# Designing a nanobody against RadC

The target is the DNA repair protein RadC from Alcaligenaceae, possibly a single domain of it: MNRPAVVRDFCISLLSHEVVEKCLLLLVNTRHQLIHHEEASRGTLNQTAVYPREIAATALRHNAWGVILAHNHPSGLAQPSLADIQLTQQLRRGLALLDIRLVDHIIVAGATAISLAELGKL

The starting nanobody, numbered sequentially along its chain: QVQLVETGGGLVQPGGSLRLSCTASGFTLPINAMTWYRQAPGKQRELVAVILTENGRTNYTDSVRGRFTISRDNTKNMVYLQMNSLKPEDTAVYYCNVDLSDSWGQGTQVTVSS

A model of the two together, with the target as the first chain:
């Protein structure tokens, strides 16, 4: 099993049964090994107002080389929303200023997941 | 150098139990996540169980929920999979993974047959 599949399976395992939208943050080192994970501390629906600043702060605190973001669509439709794409691009640009790579953004819908990196939407 | 060693597999009758162990070495401490995967003949490797070390959160694939329990021993960098009420469909080679690495051990064979 290759590393993208391992990451997708991991994200599915943690998010596939969530009935509300939740976000998972994975911090990695230069060898793409997990050094920290964090779920949203509040199950709030106000994701876009909080995510980039909190993600950047957490990545800096842990001296991360890279970030993988994941969240679920309780609807069961994996297609990224415009808000998902805008958040992803905003986060990528912000992290780049801190020399932190946005490695991927994974969207989980039921037992499936898609990668925004593979879709060219980073 | 990362090394993973799985043990505890064997031949067991349906309804039986086995306890798998995984010893991980060469990882940067602390370890953040430990998982069990399995691969049946002719099938893709699938995730079975996950444990997050910081908060102890676990999750399982639906086919094993309630029958399998993942646990860990932080003092020895070991992860366990207690498998109860085993069924023929649980027959597979079981692998552990640590921190989403691309390193894999040889796995341990579990065979459940009547």

Every structure and binding outcome here comes from computation rather than experiment.

## CDR3 and CDR2 contacts

The first variant changes the binder's F to W at position 27, D to P at 99 and D to K at 102. F27 in CDR1 grazes target Q33. In CDR3, D99 forms a backbone-to-backbone hydrogen bond with target L34, and D102 a salt bridge with target R3. The trio is computed to be strongly unfavorable, with no reliable pose. Proline restricts the backbone and lysine could repel the arginine, but neither is tested alone.

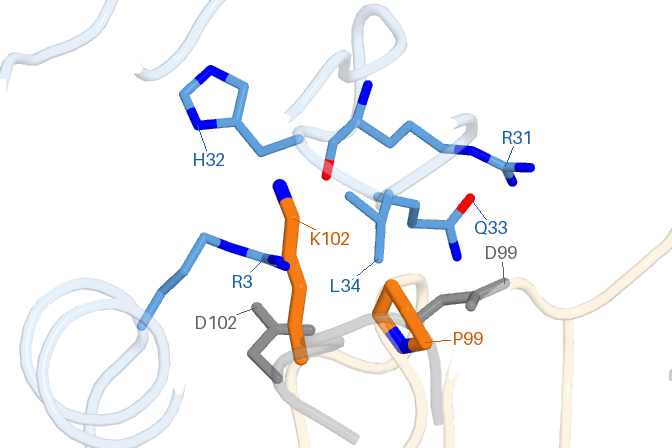
D to P at 99 and D to K at 102, overlaid on the earlier pose near target R3 and L34, with old side chains gray, new ones orange and target residues blue. In every panel, a dashed line is a polar contact in that particular model; some don't hold up in repeat predictions, and the text doesn't count them.

Next come R to Y at position 57 and L to A at 100. R57 in CDR2 forms salt bridges with target E18 and E39 and contacts target L14, while L100 rests against target V6, F10 and L34. This variant falls far behind in the prediction and finds no convincing placement. Losing the charge, the hydrophobic bulk or both could be responsible.

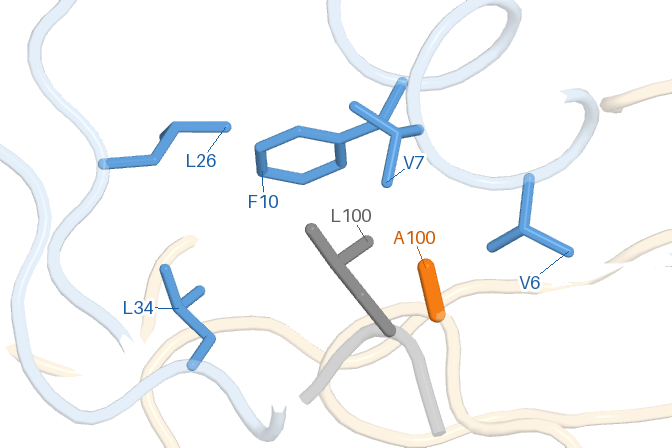
L to A at 100, overlaid on the earlier pose by target V6, F10 and L34.

D to Y at position 99 alters only the residue bonded to target L34's backbone. The substitution is computed to be highly unfavorable, leaving the pose uncertain. Tyrosine could in principle make the same backbone bond, so its large ring is the likelier problem.

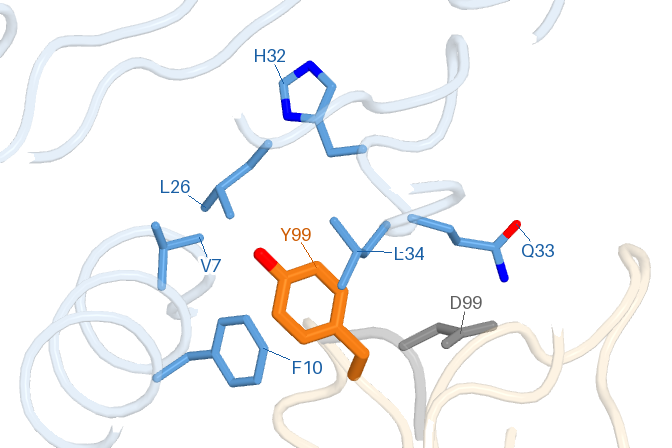
D to Y at 99 near target F10 and L34.

Another variant combines R to L at position 57, N to A at 59 and D to Q at 99. Besides the salt bridges of R57 and the backbone pairing of D99, this involves N59's hydrogen bond to the backbone of target S13. It comes out far behind in the prediction, without a dependable pose. Several polar contacts may be lost together, and the starting design remains the running best.

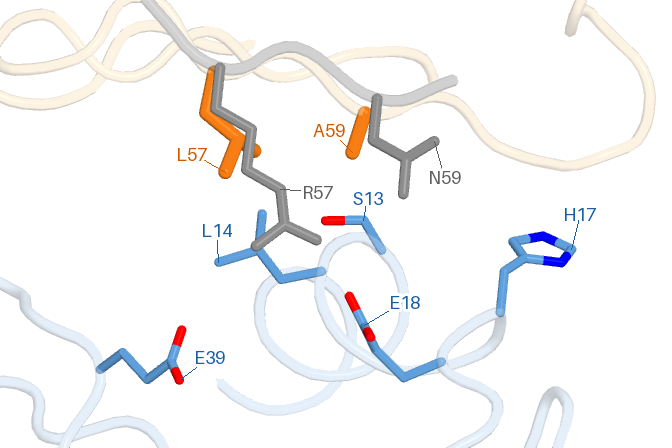
R to L at 57 and N to A at 59 near target S13, E18 and E39.

## Around target residues 33 to 39

L to Y at position 52 arrives with L to W at 100. Both leucines touch target F10, with L52 also reaching target L14 and H37. The prediction is about level, so neither substitution is kept. The pose shifts: Y52 lies along target L34, I35 and H36 and hydrogen-bonds to H37, while W100 meets target M1, F10 and L34. The larger rings seem to trade one fit for another.

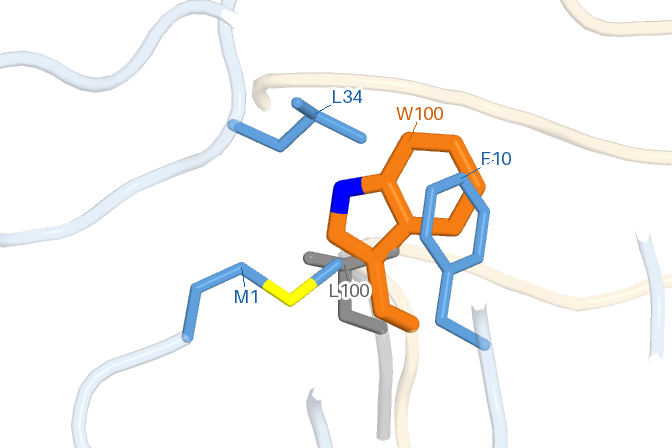
L to W at 100 by target M1, F10 and L34, with the old binder overlaid on the new pose.

In CDR1, N to S at position 32 shortens a residue that lies against target L34 and I35 and hydrogen-bonds to their backbone. This is computed to be unfavorable, and no trustworthy pose emerges. Serine may be too small to cover that surface.

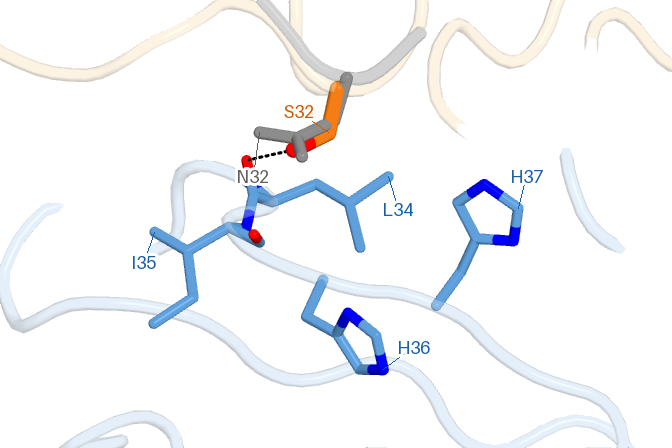
N to S at 32 beside target L34 and I35.

L to I at position 29 changes a CDR1 residue with no consistent target contact. The computed outcome is essentially unchanged, and the substitution is set aside. I29 does reach target I35, but this peripheral contact apparently adds little.

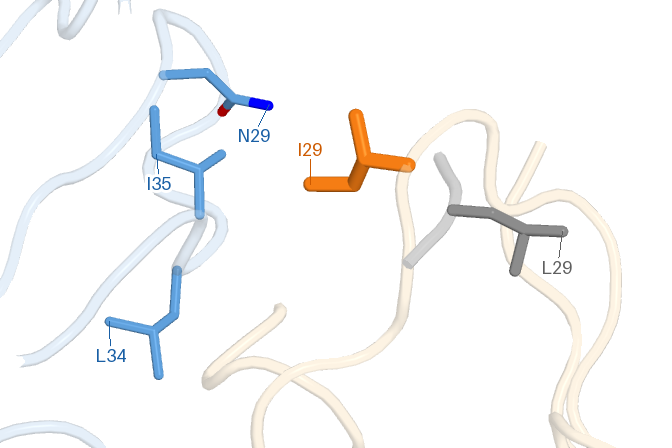
L to I at 29 near target I35.

L to I at position 29 returns alongside R to K at 57 and D to N at 99, the residues facing target E18 and E39 and target L34, respectively. The combination comes out ahead in the prediction and becomes the running best. I29 now touches target Q33, K57 keeps only the salt bridge to E39, and N99 preserves the backbone pairing. Asparagine offers aspartate's shape without its charge, which may suit a spot beside a leucine, though no single substitution can be credited.

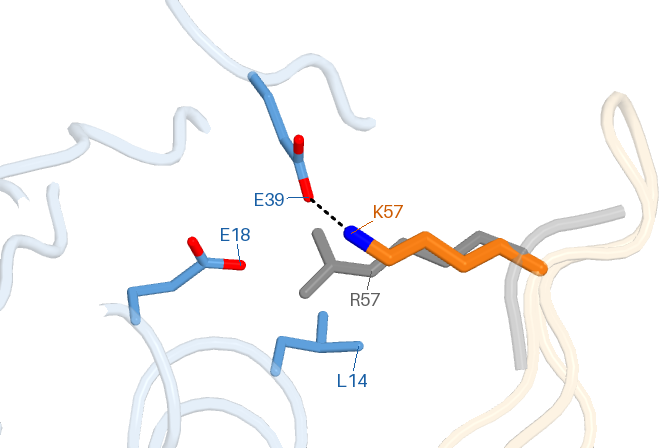
R to K at 57 near target L14, E18 and E39.

From there, a variant tries I to G at position 29, L to I at 52 and K to Y at 57. These residues contact target Q33, target F10 and H37, and target E39, respectively. The set is computed to be very unfavorable, with no settled pose. Tyrosine at 57 again accompanies a large drop, perhaps through the lost charge, but again it has company.

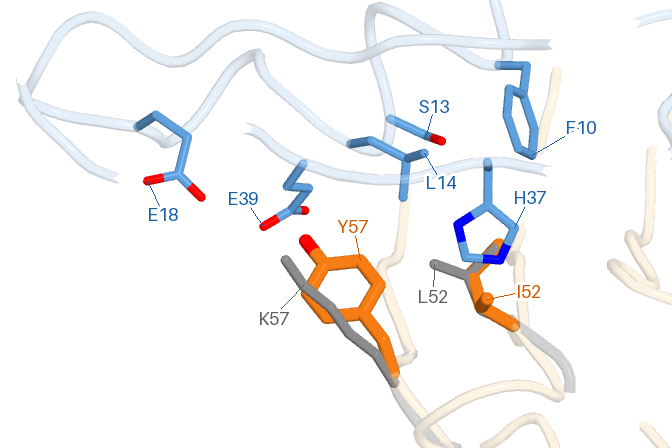
L to I at 52 and K to Y at 57, overlaid on the earlier pose near target F10, H37 and E39.

## Target F10, S13 and the Q33 loop

A to M at position 33 is paired with N to G at 99. The binder's A33 sits against target F10, and N99 against target L34. In the prediction the pair lands far behind, lacking a credible pose. Methionine may crowd the phenylalanine, or glycine may loosen CDR3.

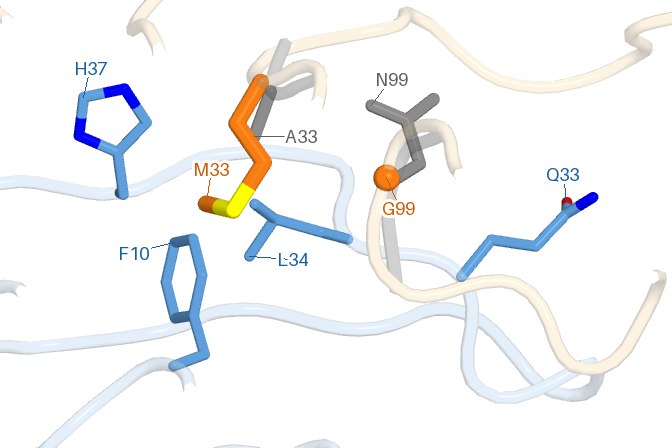
A to M at 33 and N to G at 99, overlaid on the earlier pose by target F10 and L34.

N to I at position 59 replaces the side chain that hydrogen-bonds to target S13. It is computed to be roughly neutral and is not adopted. I59 lies against target S13 and L14, and L100 gains contacts, while several binder residues lose touch with target F10. The hydrogen bond appears replaceable by nonpolar contact.

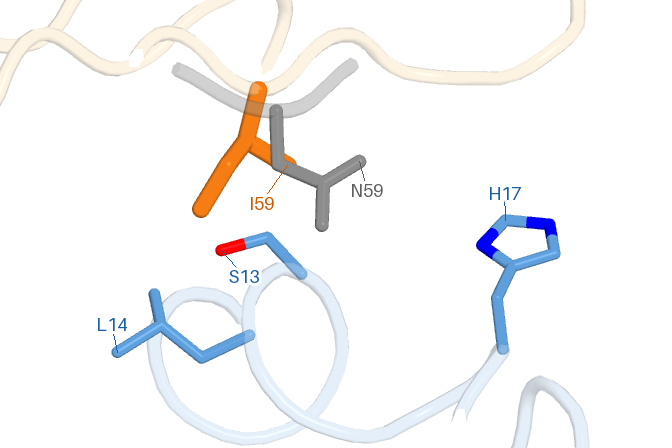
N to I at 59 beside target S13 and L14.

The next variant takes I to G at position 29, where the binder touches target Q33, and D to E at 102, where it pairs with target R3. It comes out behind in the prediction. G29 makes no lasting contact, and E102 only brushes target R3, R31 and H32. Keeping the negative charge does not preserve the salt bridge here, although either loss could explain the result.

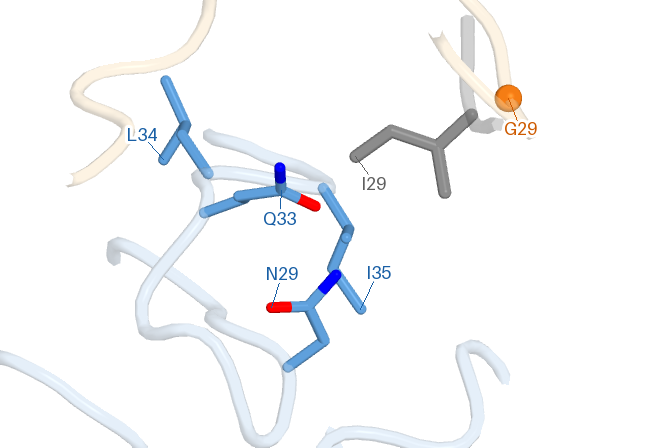
I to G at 29 near target Q33 and I35.

S to D at position 101 changes a CDR3 residue that only skims target Q33. The substitution is computed to be favorable and joins the running best. D101 hydrogen-bonds to Q33, probably because its carboxylate reaches farther than serine's hydroxyl and readily accepts a bond from the glutamine amide.

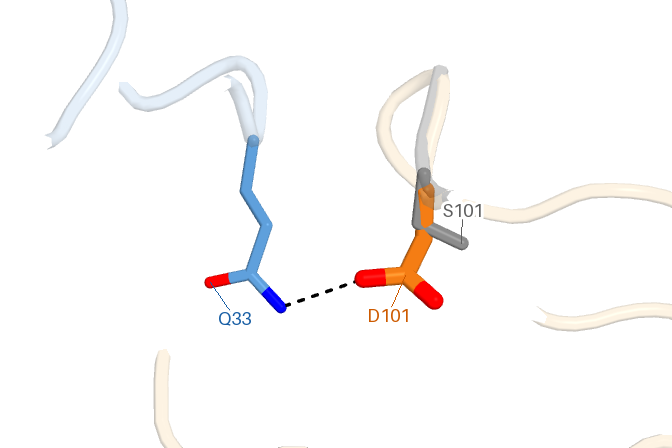
S to D at 101 beside target Q33.

Three substitutions follow together: I to V at position 29, N to R at 59 and L to S at 100. The old residues touch target Q33, S13 and F10, respectively. The variant trails far behind in the prediction, and its placement is unresolved. A small polar serine seems ill suited to the phenylalanine, but the long, charged arginine could also interfere.

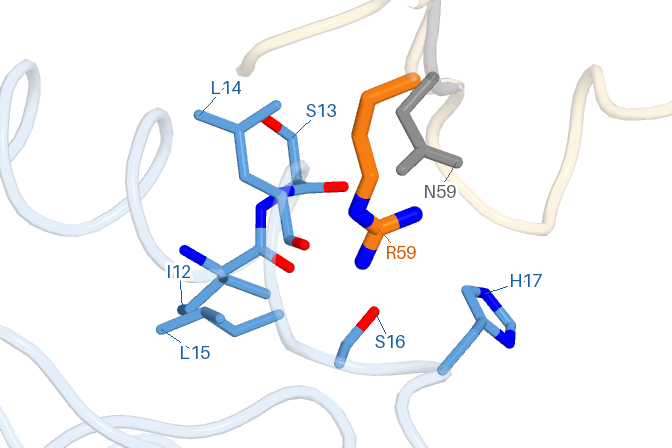
N to R at 59, overlaid on the earlier pose near target S13 and H17.

## The hydrophobic patch and target H37

L to W at position 52 enlarges a residue touching target F10, L14 and H37. The prediction stays about even, so leucine remains. W52 keeps those contacts and adds target L34, but the binder's A33 and R45 lose theirs with target F10 and M1. The extra bulk may simply redistribute contact.

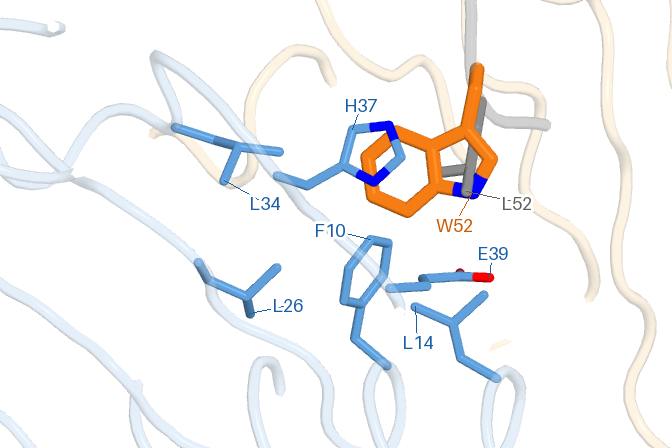
W replacing L at 52 among target F10, L14, L34 and H37.

N to V at position 32 swaps out the amide that rests on target L34 and I35 and bonds to L34's backbone. This comes out ahead in the prediction and is carried forward. V32 gives up the hydrogen bond but touches target L34, I35 and H37, and the binder's L100 regains L34. Taken with the serine result, this suggests that covering the strand matters more than bonding to it.

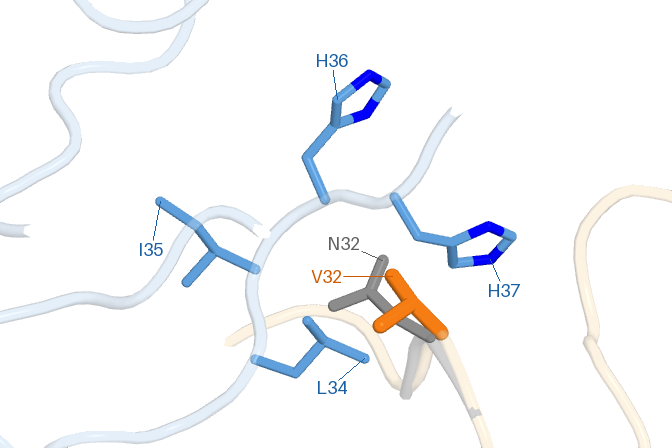
N to V at 32 against target L34, I35 and H37.

N to F at position 99 revisits the residue paired with target L34. It is computed to be strongly unfavorable, and the model cannot place the binder with confidence. Like tyrosine, phenylalanine probably takes more room than this site offers, even beside hydrophobic neighbors.

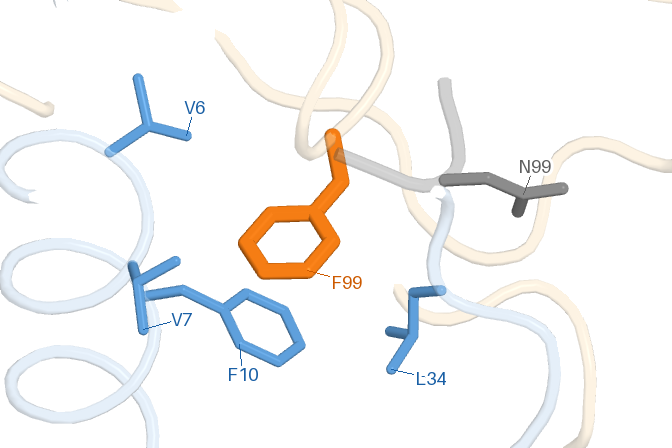
N to F at 99 near target V6, F10 and L34.

T to P at position 28, which has no regular target contact, comes with A to T at 33, which touches target F10. The computed result hardly moves, and neither is retained. P28 stays out of the interface and T33 still meets F10, while gains in CDR3 accompany losses in the framework. A modest increase in size seems tolerable at 33.

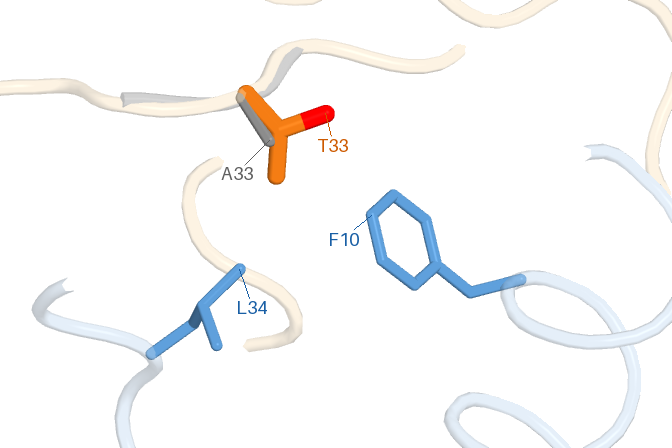
A to T at 33 near target F10 and L34.

L to T at position 52 is combined with N to F at 59. L52 contacts target F10, L14 and H37, and N59 hydrogen-bonds to target S13. The pair is computed to be favorable and becomes the running best. T52 keeps F10 and H37, F59 covers S13 and L14, and the binder's framework Y37 gains a hydrogen bond to target D9. The smaller threonine may leave room for the ring to take over L14, though the two effects cannot be separated.

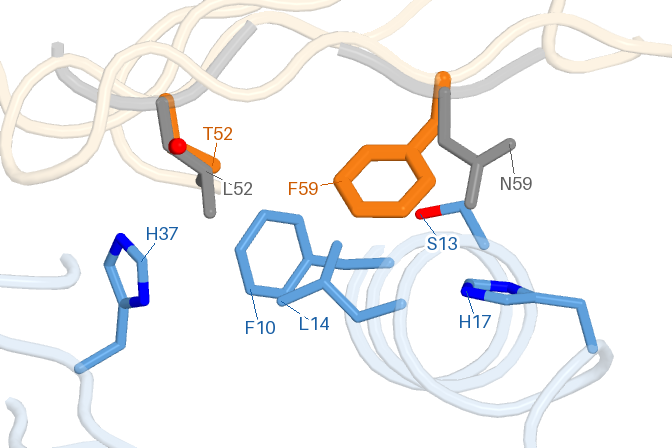
L to T at 52 and N to F at 59 near target F10, S13, L14 and H37.

## What RadC wants from a binder

The best design overall carries I29, V32, T52, K57, F59, N99 and D101. It comes out far ahead of the start in the prediction, with a confidently modelled interface.

Its sequence is: QVQLVETGGGLVQPGGSLRLSCTASGFTIPIVAMTWYRQAPGKQRELVAVITTENGKTFYTDSVRGRFTISRDNTKNMVYLQMNSLKPEDTAVYYCNVNLDDSWGQGTQVTVSS

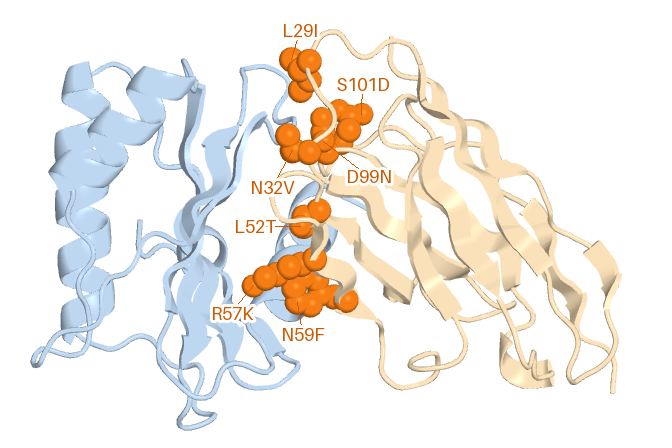
The final complex, with the target pale blue, the binder pale orange and side chains that differ from the start as orange spheres.

The predictions favor a snug, largely nonpolar cover over target F10 and L34. Binder L100 lies on both, small residues at 33 and 52 join V50 on F10, and V32 sits against target L34 and I35. Phenylalanine at 59, together with threonine at 52, extends that cover to target S13 and L14.

Around this core, they favor short polar side chains in CDR3: asparagine or aspartate at 99 for the backbone pairing with target L34, aspartate at 101 for target Q33, and aspartate at 102 for target R3. Framework residues Y37, R45, L47 and W104 contact the target's N-terminal region, but are never varied.

The clearest things to avoid are aromatic rings at binder position 99 and serine at 32. Shrinking L100, replacing D102 and removing the positive charge at 57 also accompany poorer predictions, but only in combinations, and K57 has no steady contact in the final model. Added bulk at 52 brings no predicted gain.